# Substitutions in a minibinder for the B12-binding domain of methionine synthase

The target is the B12-binding domain of human methionine synthase.

Target sequence: QGTIVLATVKGDVHDIGKNIVGVVLGCNNFRVIDLGVMTPCDKILKAALDHKADIIGLSGLITPSLDEMIFVAKEMERLAIRIPLLIGGATTSKTHTAVKIAPRYSAPVIHVLDASKSVVVCSQLLDENLKDEYFE

Starting binder sequence: SRYNIEIETRIFKNFLYYLKDQLERRGYERGYNLTSRKLDRLMKKFDKLEDKFETEREVRDFYNEIMRVMRQ

This is the structural model for those sequences.
Amino acid sequence: QGTIVLATVKGDVHDIGKNIVGVVLGCNNFRVIDLGVMTPCDKILKAALDHKADIIGLSGLITPSLDEMIFVAKEMERLAIRIPLLIGGATTSKTHTAVKIAPRYSAPVIHVLDASKSVVVCSQLLDENLKDEYFE
Amino acid sequence: SRYNIEIETRIFKNFLYYLKDQLERRGYERGYNLTSRKLDRLMKKFDKLEDKFETEREVRDFYNEIMRVMRQ
């Protein structure tokens, strides 16, 4: 149904939530490429481009992870990458995502904490991308 | 940390509820060998542990048990 790269960002080792999201997405016919923990930005972006990812999901539970997520979004914008970005983890919020991350990145940035909600969001993002491509 | 444990505990609850809903609709979770009996056992164990996780290792141990049960 689509290819999704998941990673816990550089400096963070918390992966239970990411792994559960990955299980649920895999059960719903998404191809999940899970890069693990402590994943630096360049590895995330290389994997996303190599696997032709449709969506990138970032996870982290510690405060420095918020800064790393912002850095990843800024690097994606600088490199003209327009892959939708999912932001997860307890230290993030819908407000933090909207205020700190989304303004730095011109493609969709969606905050998701719940694995079942991630299925709905990913399905909608893939449908919207296909629709936009059709009705340019 | 205690904050991380609380968040991960909520994640477990939401995941177990998701699995229950999927089993009721499909009878079997795709790609995994999960039955209503196995899930009920996990949910009962979670009910006993939910307020008693004190360490990240205990949380990790329960995560590993969920995955093991799902793959039997």
């Amino acid at each position: 149904q689509g290819t999704i790269v998941l990673a816990t960002v550089k400096g963070d080792v918390h992966d239970i939530g990411k792994n559960i999201v990955g299980v649920v997405l895999g059960c719903n016919n998404f191809r999940v490429i899970d890069l693990g923990v402590m994943t630096p930005c360049d590895k995330i972006l290389k994997a996303a481009l190599d696997h032709k990812a449709d969506i990138i999901g970032l996870s982290g539970l510690i405060t420095p992870s918020l800064d790393e997520m912002i850095f990843v979004a800024k690097e994606m914008e600088r490199l003209a990458i327009r892959i939708p970005l999912l932001i997860g983890g307890a230290t993030t919020s819908k407000t933090h995502t909207a205020v700190k991350i989304a303004p730095r990145y011109s493609a969709p940035v969606i905050h998701v904490l719940d694995a079942s909600k991630s299925v709905v969001v990913c399905s909608q993002l893939l449908d919207e991308n296909l629709k936009d491509e059709y009705f340019e | 940390s205690r904050y991380n444990i609380e968040i991960e505990t909520r994640i477990f609850k939401n995941f177990l509820y998701y699995l229950k809903d999927q089993l009721e609709r499909r009878g079997y979770e795709r790609g995994y060998n999960l039955t209503s009996r196995k899930l009920d056992r996990l949910m009962k164990k979670f009910d006993k542990l939910e307020d008693k996780f004190e360490t990240e290792r205990e949380v990790r141990d329960f995560y590993n048990e969920i995955m093991r049960v799902m793959r039997q």

Nothing here rests on measurement: structures and outcomes alike are computed predictions.

## 1. I7V

With I7V, predicted affinity decreases sharply. The binder's Ile7, in helix 1, rests against target Ala90. With the shorter valine the binder cannot be placed reliably on the target, so there are no new contacts to interpret. The starting sequence remains the working design.

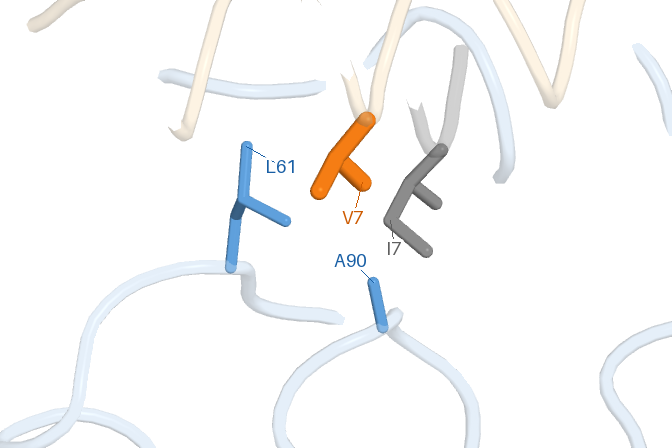
I7V beside target Leu61 and Ala90, with the old side chain in gray, the new one in orange and target residues in blue. These views use one predicted model apiece and draw its polar contacts as dashes; a bond that most other predictions lack is treated as absent in the text.

## 2. N4I+I7V

N4I+I7V comes out ahead in the prediction and becomes the working design. In helix 1, Asn4 hydrogen-bonds to target His14 and lies against target Leu61, whereas Ile4 packs against the histidine. Val7 gives up target Ala90 and only grazes Leu61, and the binder's Glu56 gains a hydrogen bond to His14. Since I7V alone does badly, the gain points to Ile4, which may give the histidine a nonpolar surface while Glu56 takes over as its polar partner.

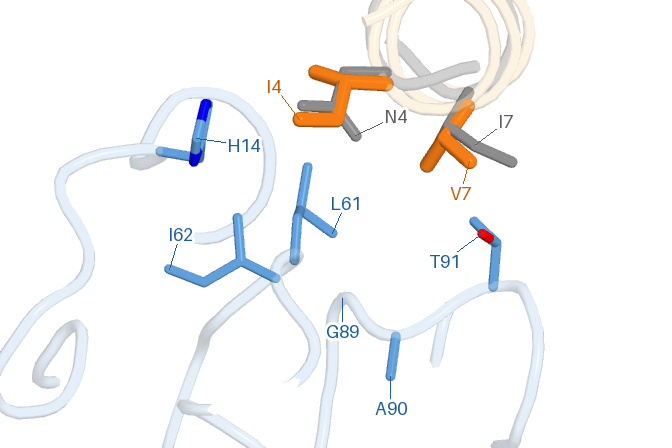
N4I+I7V among target His14, Leu61, Ile62, Ala90 and Thr91.

## 3. F12V

F12V leaves predicted affinity essentially unchanged and is not adopted. The ring of Phe12, in helix 1, lies against target Ile16, which valine hardly reaches. The binder's Met67 picks up target Val23, but its Phe15 loses target Val24 and its Tyr32 loses target Val23 and Cys27. The ring appears dispensable despite this reshuffling.

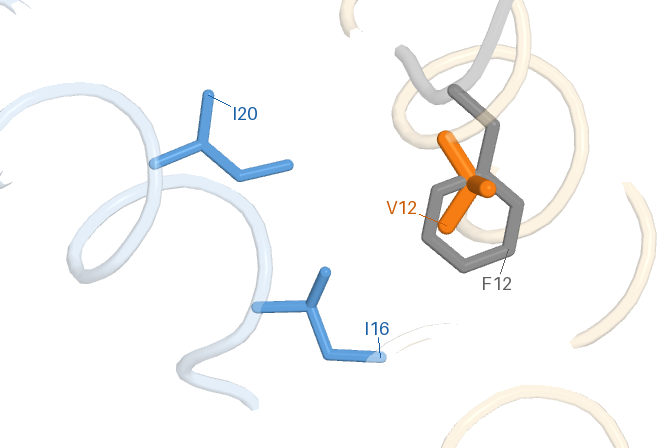
F12V next to target Ile16 and Ile20.

## 4. G31F+V59L

G31F+V59L is computed to be strongly unfavorable. Both larger side chains firm up a marginal contact, Phe31 in the loop with target Cys27 and Leu59 in helix 3 with target Ile16. Helix 1, however, loses the packing of Ile11 and Phe12 against target Gly17 and Ile16, and the hydrogen bond from Tyr18 to target Asn28. Added bulk may displace that helix, or the loop may need glycine's flexibility; this candidate cannot separate the two substitutions.

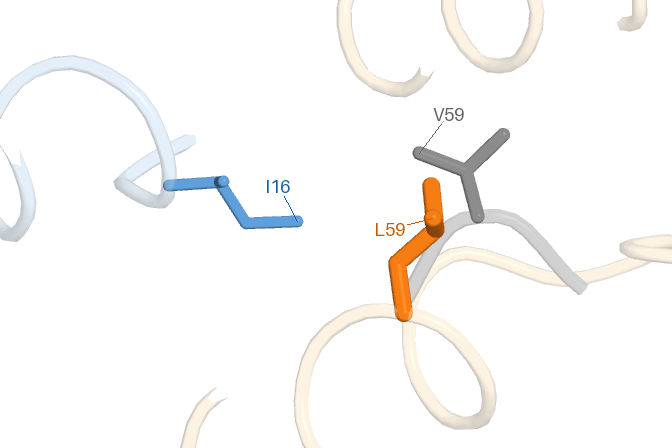
V59L beside target Ile16.

## 5. I11E

I11E falls far behind in the prediction. Ile11, in helix 1, covers target Gly17, where the absence of a side chain leaves the helical backbone accessible. Glutamate hydrogen-bonds to that backbone, while the binder's Tyr63 loses both its hydrogen bond and its packing with target Asn19. In this setting, the new bond may not repay the cost of partly burying a charge and disturbing Tyr63.

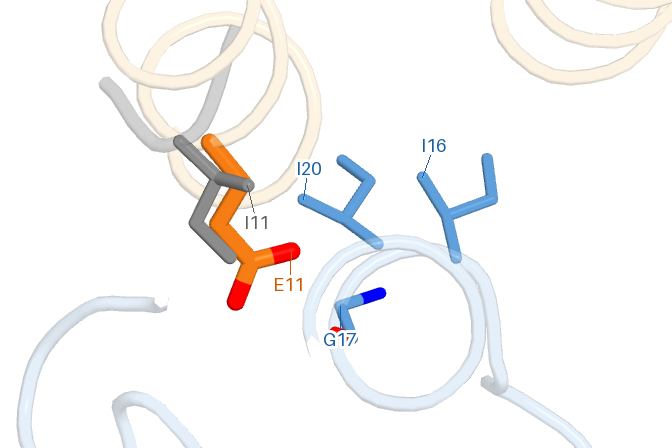
I11E facing target Ile16, Gly17 and Ile20.

## 6. V7A+Y17K

Predicted affinity decreases slightly with V7A+Y17K, both in helix 1. Ala7 sits against target Ala90, replacing valine's glancing contact with target Leu61. Binder position 17 has no consistent contact with the target as either tyrosine or lysine. The contacts do not explain the small loss, and either substitution could be responsible.

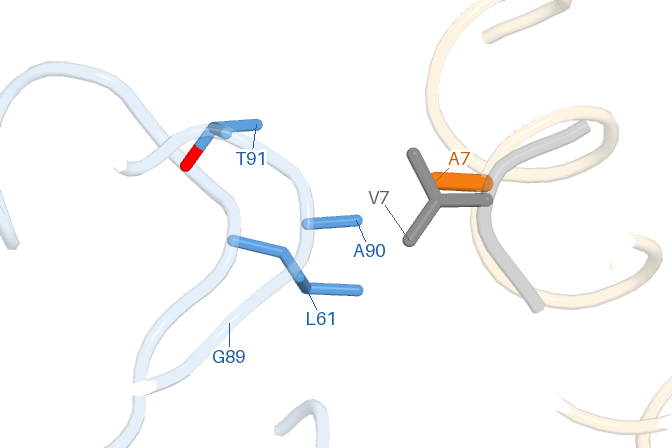
V7A near target Leu61, Gly89, Ala90 and Thr91.

## 7. Y32L+E56L

The pair Y32L+E56L is computed to be unfavorable. From the binder's loop, Tyr32 spans target Val23, Val24 and Cys27, whereas leucine reaches only the cysteine. In helix 3, Leu56 cannot make glutamate's hydrogen bond to target His14, and the binder's Ile4 also comes off that histidine. Reduced hydrophobic coverage and the missing polar partner are both plausible causes.

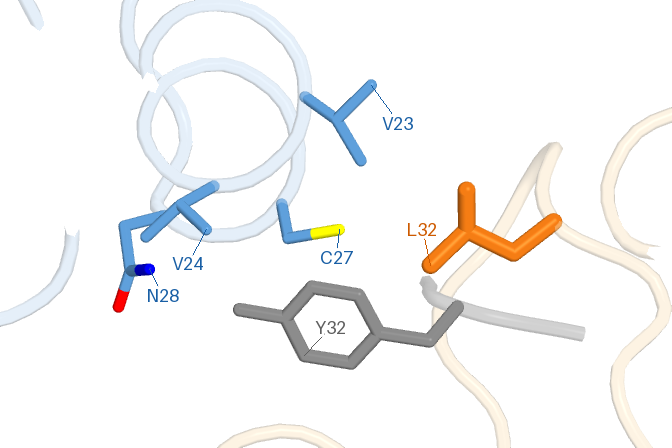
Y32L with target Val23, Val24, Cys27 and Asn28.

## 8. Y63V

Y63V brings a large decrease in predicted affinity. Tyr63 reaches from helix 3 to target Ile16 and Asn19 and hydrogen-bonds to the latter. The valine candidate yields no trustworthy model of the complex. A reasonable inference is that this working design depends on the tyrosine's reach, its hydroxyl or both.

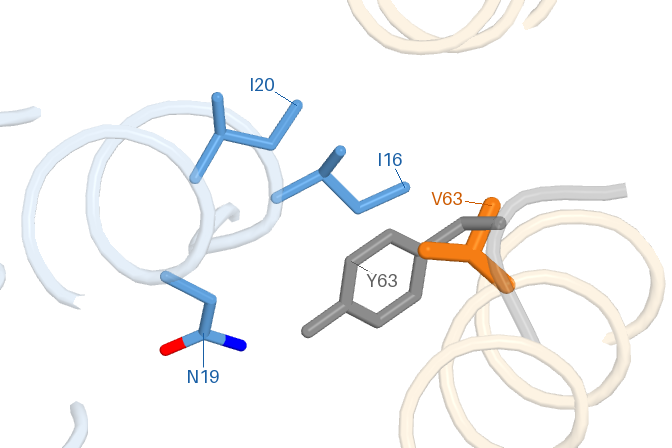
Y63V opposite target Ile16, Asn19 and Ile20.

## 9. E56Y

E56Y comes out behind in the prediction. In place of glutamate's hydrogen bond to target His14, tyrosine packs against target His14 and Ile16 and bonds to the backbone of Asp15 and Ile16. Meanwhile the binder's Ile11, Phe12 and Phe15 lose target Gly17, Ile16 and Val24, respectively. The ring seems to win its local contacts at the expense of helix 1.

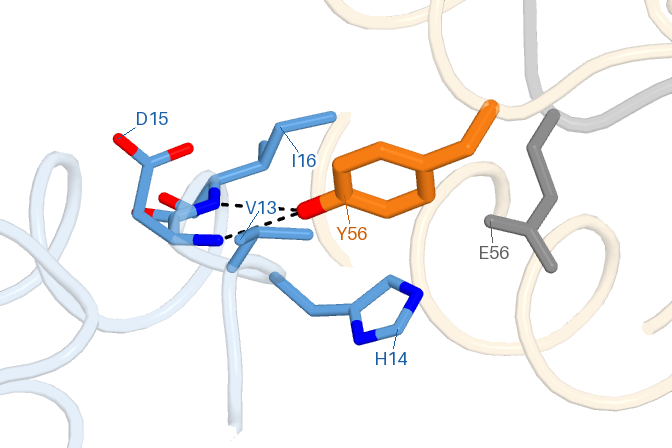
E56Y alongside target Val13, His14, Asp15 and Ile16.

## 10. I4V+R60K

For I4V+R60K, predicted affinity decreases steeply. Val4 still meets target His14, and Lys60, in helix 3, keeps arginine's salt bridge to target Asp15 and its packing against Ile16. Farther away, the binder's Arg30 settles against target Cys27 and Asn28, and its Tyr18 loses the hydrogen bond to Asn28. The local contacts do not account for so large a loss from two conservative substitutions.

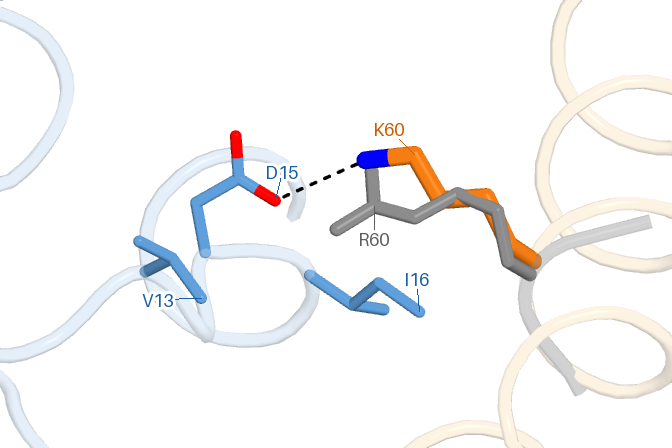
R60K near target Val13, Asp15 and Ile16.

## 11. E29V

With E29V, predicted affinity increases, and the substitution joins N4I+I7V in the working design. Glu29, in the loop, has no stable partner on the target, and valine only brushes target Cys27. Around it, the binder's Phe15 and Met67 gain packing against target Val23, and its Arg30 against Cys27. The benefit is probably indirect: replacing a charge with a small nonpolar group may let the binder close over this hydrophobic patch.

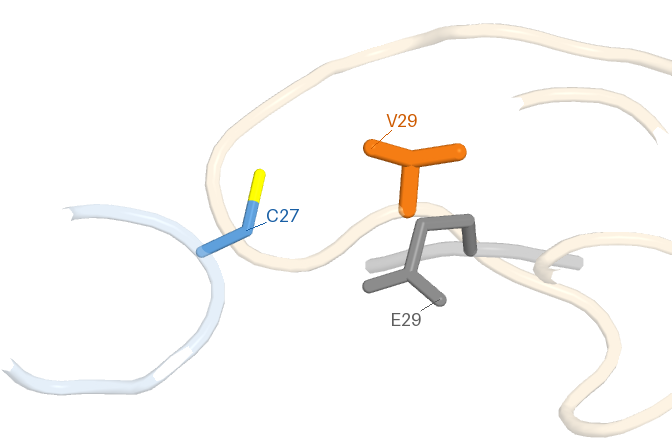
E29V beside target Cys27.

## 12. I11E

I11E, now alongside Val29, is computed to be about neutral and is not kept. Glutamate again trades packing at target Gly17 for a backbone hydrogen bond. The binder's Tyr63 loses its hydrogen bond to target Asn19 but this time stays packed against it. Only E29V distinguishes this candidate from candidate 5, which suggests that better seating at the loop makes the interface more forgiving.

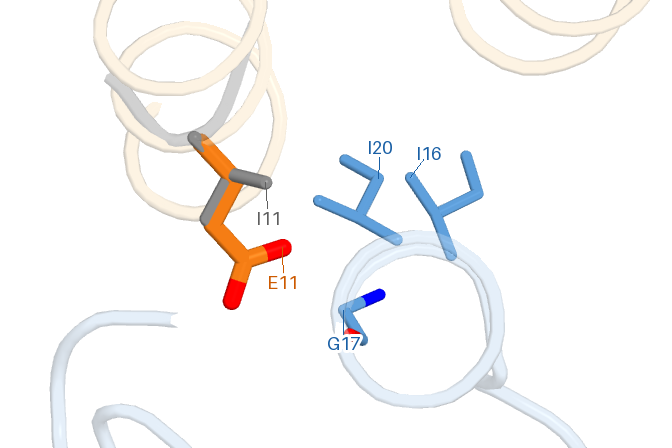
I11E with target Ile16, Gly17 and Ile20.

## 13. R26K+R60K

R26K+R60K comes out level in the prediction, so the working design stands. In helix 1, Arg26 skims target Cys27 and Asn28, and lysine lets go of both. Lys60 preserves the contacts with target Asp15 and Ile16, while the binder's Tyr63 loses its hydrogen bond to target Asn19. Lysine therefore looks acceptable at position 60 here, although both the background and the accompanying substitution differ from candidate 10.

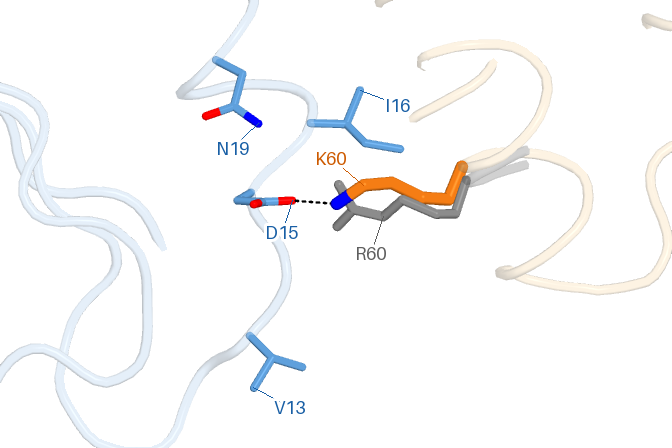
R60K among target Val13, Asp15, Ile16 and Asn19.

## 14. R30L

Predicted affinity hardly moves with R30L, which is set aside. The loop's Arg30 lies against target Cys27 and Asn29, and leucine keeps only the cysteine, suggesting that a nonpolar contact is enough here. The hydrogen bonds from binder Glu56 to target His14 and from binder Tyr63 to target Asn19 also disappear, with no evident net cost.

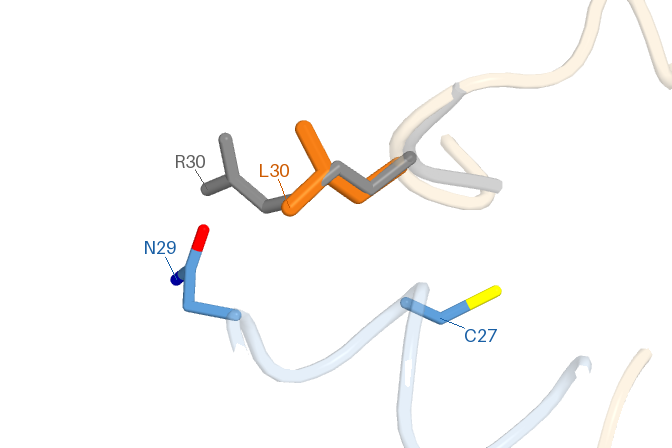
R30L next to target Cys27 and Asn29.

## 15. I11Q

I11Q makes no appreciable difference to predicted affinity and is not carried forward. Glutamine replaces isoleucine's packing at target Gly17 with light touches on target Ile16, Gly17 and Ile20, and the binder's Tyr63 again loses its hydrogen bond. As in candidate 12, position 11 appears to tolerate a polar side chain once Val29 is present.

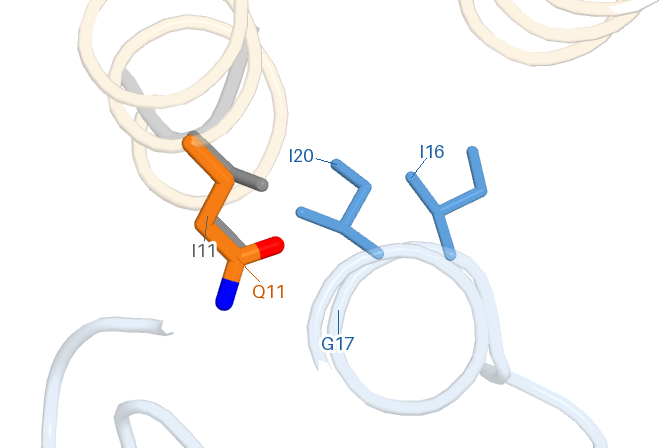
I11Q facing target Ile16, Gly17 and Ile20.

## 16. Y63F

Y63F is computed to be highly unfavorable. Phenylalanine stays against target Asn19 and Ile20 but loses the hydrogen bond to Asn19 and the contact with target Ile16. The binder's Phe12 also leaves Ile16, and its Tyr3 loses a hydrogen bond to the backbone of target Ala90. Candidates 12 to 15 shed the Asn19 bond without penalty, so the wider rearrangement is a likelier cause than that bond alone.

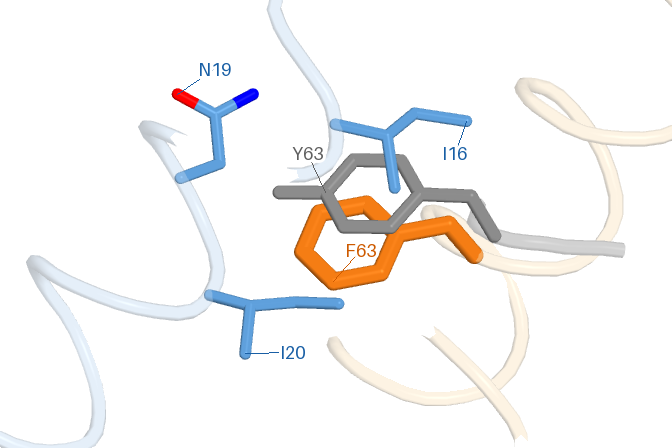
Y63F opposite target Ile16, Asn19 and Ile20.

## 17. F12V

In the Val29 background, F12V comes out slightly ahead in the prediction and enters the working design. Phenylalanine's packing against target Ile16 gives way to light contact with Ile16 and Ile20, and the binder's Tyr63 loses its hydrogen bond to target Asn19. Unlike in candidate 3, the binder's Phe15 and Tyr32 register no losses. That may be why the smaller residue fares better now, though no new contact clearly explains the gain.

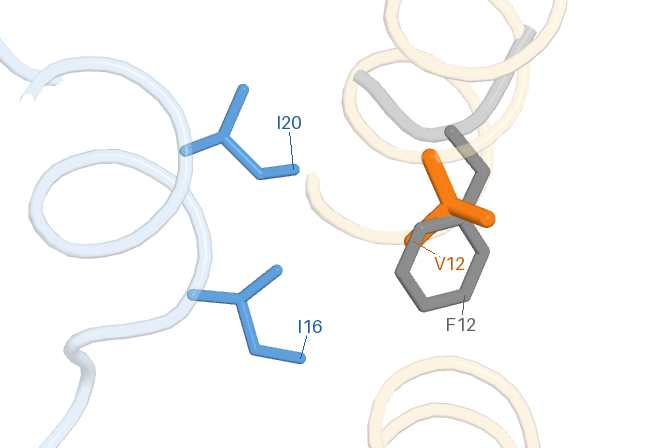
F12V beside target Ile16 and Ile20.

## 18. V59L+Y63V

V59L+Y63V, both in helix 3, is computed to be roughly neutral and is not retained. Leu59, like valine, only grazes target Ile16. Val63 keeps target Ile20 but gives up the tyrosine's contacts with target Ile16 and Asn19. The contrast with candidate 8 is striking, but Val12, Val29 and Leu59 all differ from that case, so the tolerance cannot be assigned to any one of them.

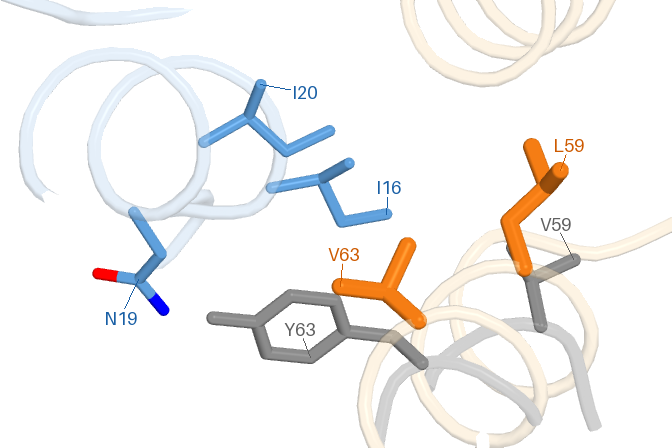
V59L+Y63V with target Ile16, Asn19 and Ile20.

## 19. R60E

R60E leaves predicted affinity about where it is, and the working design keeps arginine. Arg60 forms a salt bridge with target Asp15 and leans on target Ile16; glutamate loses both and puts a negative charge near the aspartate. The contacts would suggest a penalty and do not explain its absence. Perhaps solvent screens this pair enough that it contributes little.

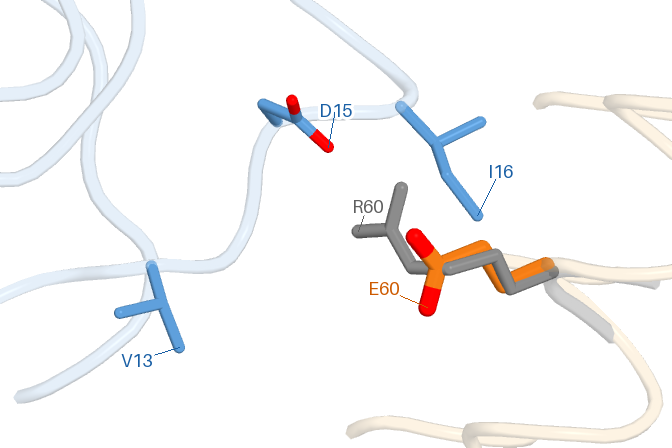
R60E near target Val13, Asp15 and Ile16.

## The final design and what the target wants

The best design overall is candidate 17, carrying N4I+I7V+F12V+E29V. It comes out far ahead of the start in the prediction, and its interface is modelled with confidence.

Final binder sequence: SRYIIEVETRIVKNFLYYLKDQLERRGYVRGYNLTSRKLDRLMKKFDKLEDKFETEREVRDFYNEIMRVMRQ

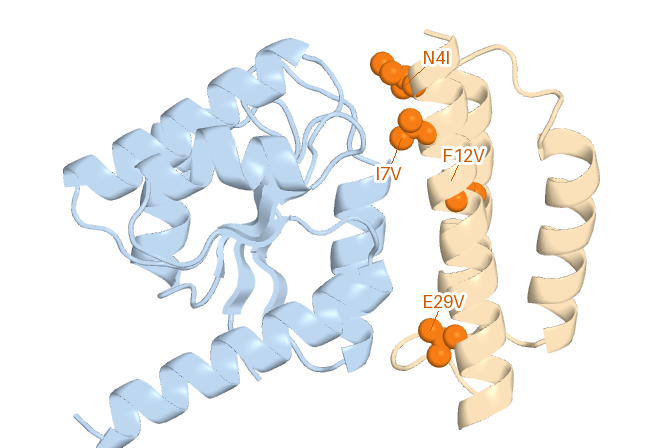
The whole final complex, with the target in pale blue, the binder in pale orange and side chains that differ from the start as orange spheres.

The predictions favor hydrophobic coverage of the target's helical surface from Ile16 to Cys27. The binder supplies Ile11 over target Gly17, Phe15 on Ile20 and Val23, Tyr18 on Val24 with a hydrogen bond to Asn28, Tyr32 on Val23 and Cys27, and Met67 on Val23. Tyrosine is the safest choice at binder position 63, where it spans target Ile16, Asn19 and Ile20. Valine is preferred to glutamate at binder position 29 and, with that in place, slightly preferred to phenylalanine at position 12.

At the target's loops, the predictions favor isoleucine at binder position 4 against target His14, with binder Glu56 as the histidine's polar partner. The binder's Val7 and Glu8 cover target Leu61, though Val7 shows no benefit of its own. Binder Arg60 pairs with target Asp15, but its charge appears dispensable in the final design.

The predictions argue against phenylalanine at binder position 63, tyrosine at 56, and the pairs G31F+V59L, Y32L+E56L and I4V+R60K. Extra bulk is suspect whenever it gains local contacts while helix 1 loses its own. Glutamate at 11 and valine at 63 are very costly in one setting and neutral in another, so each is best judged in the design that will carry it.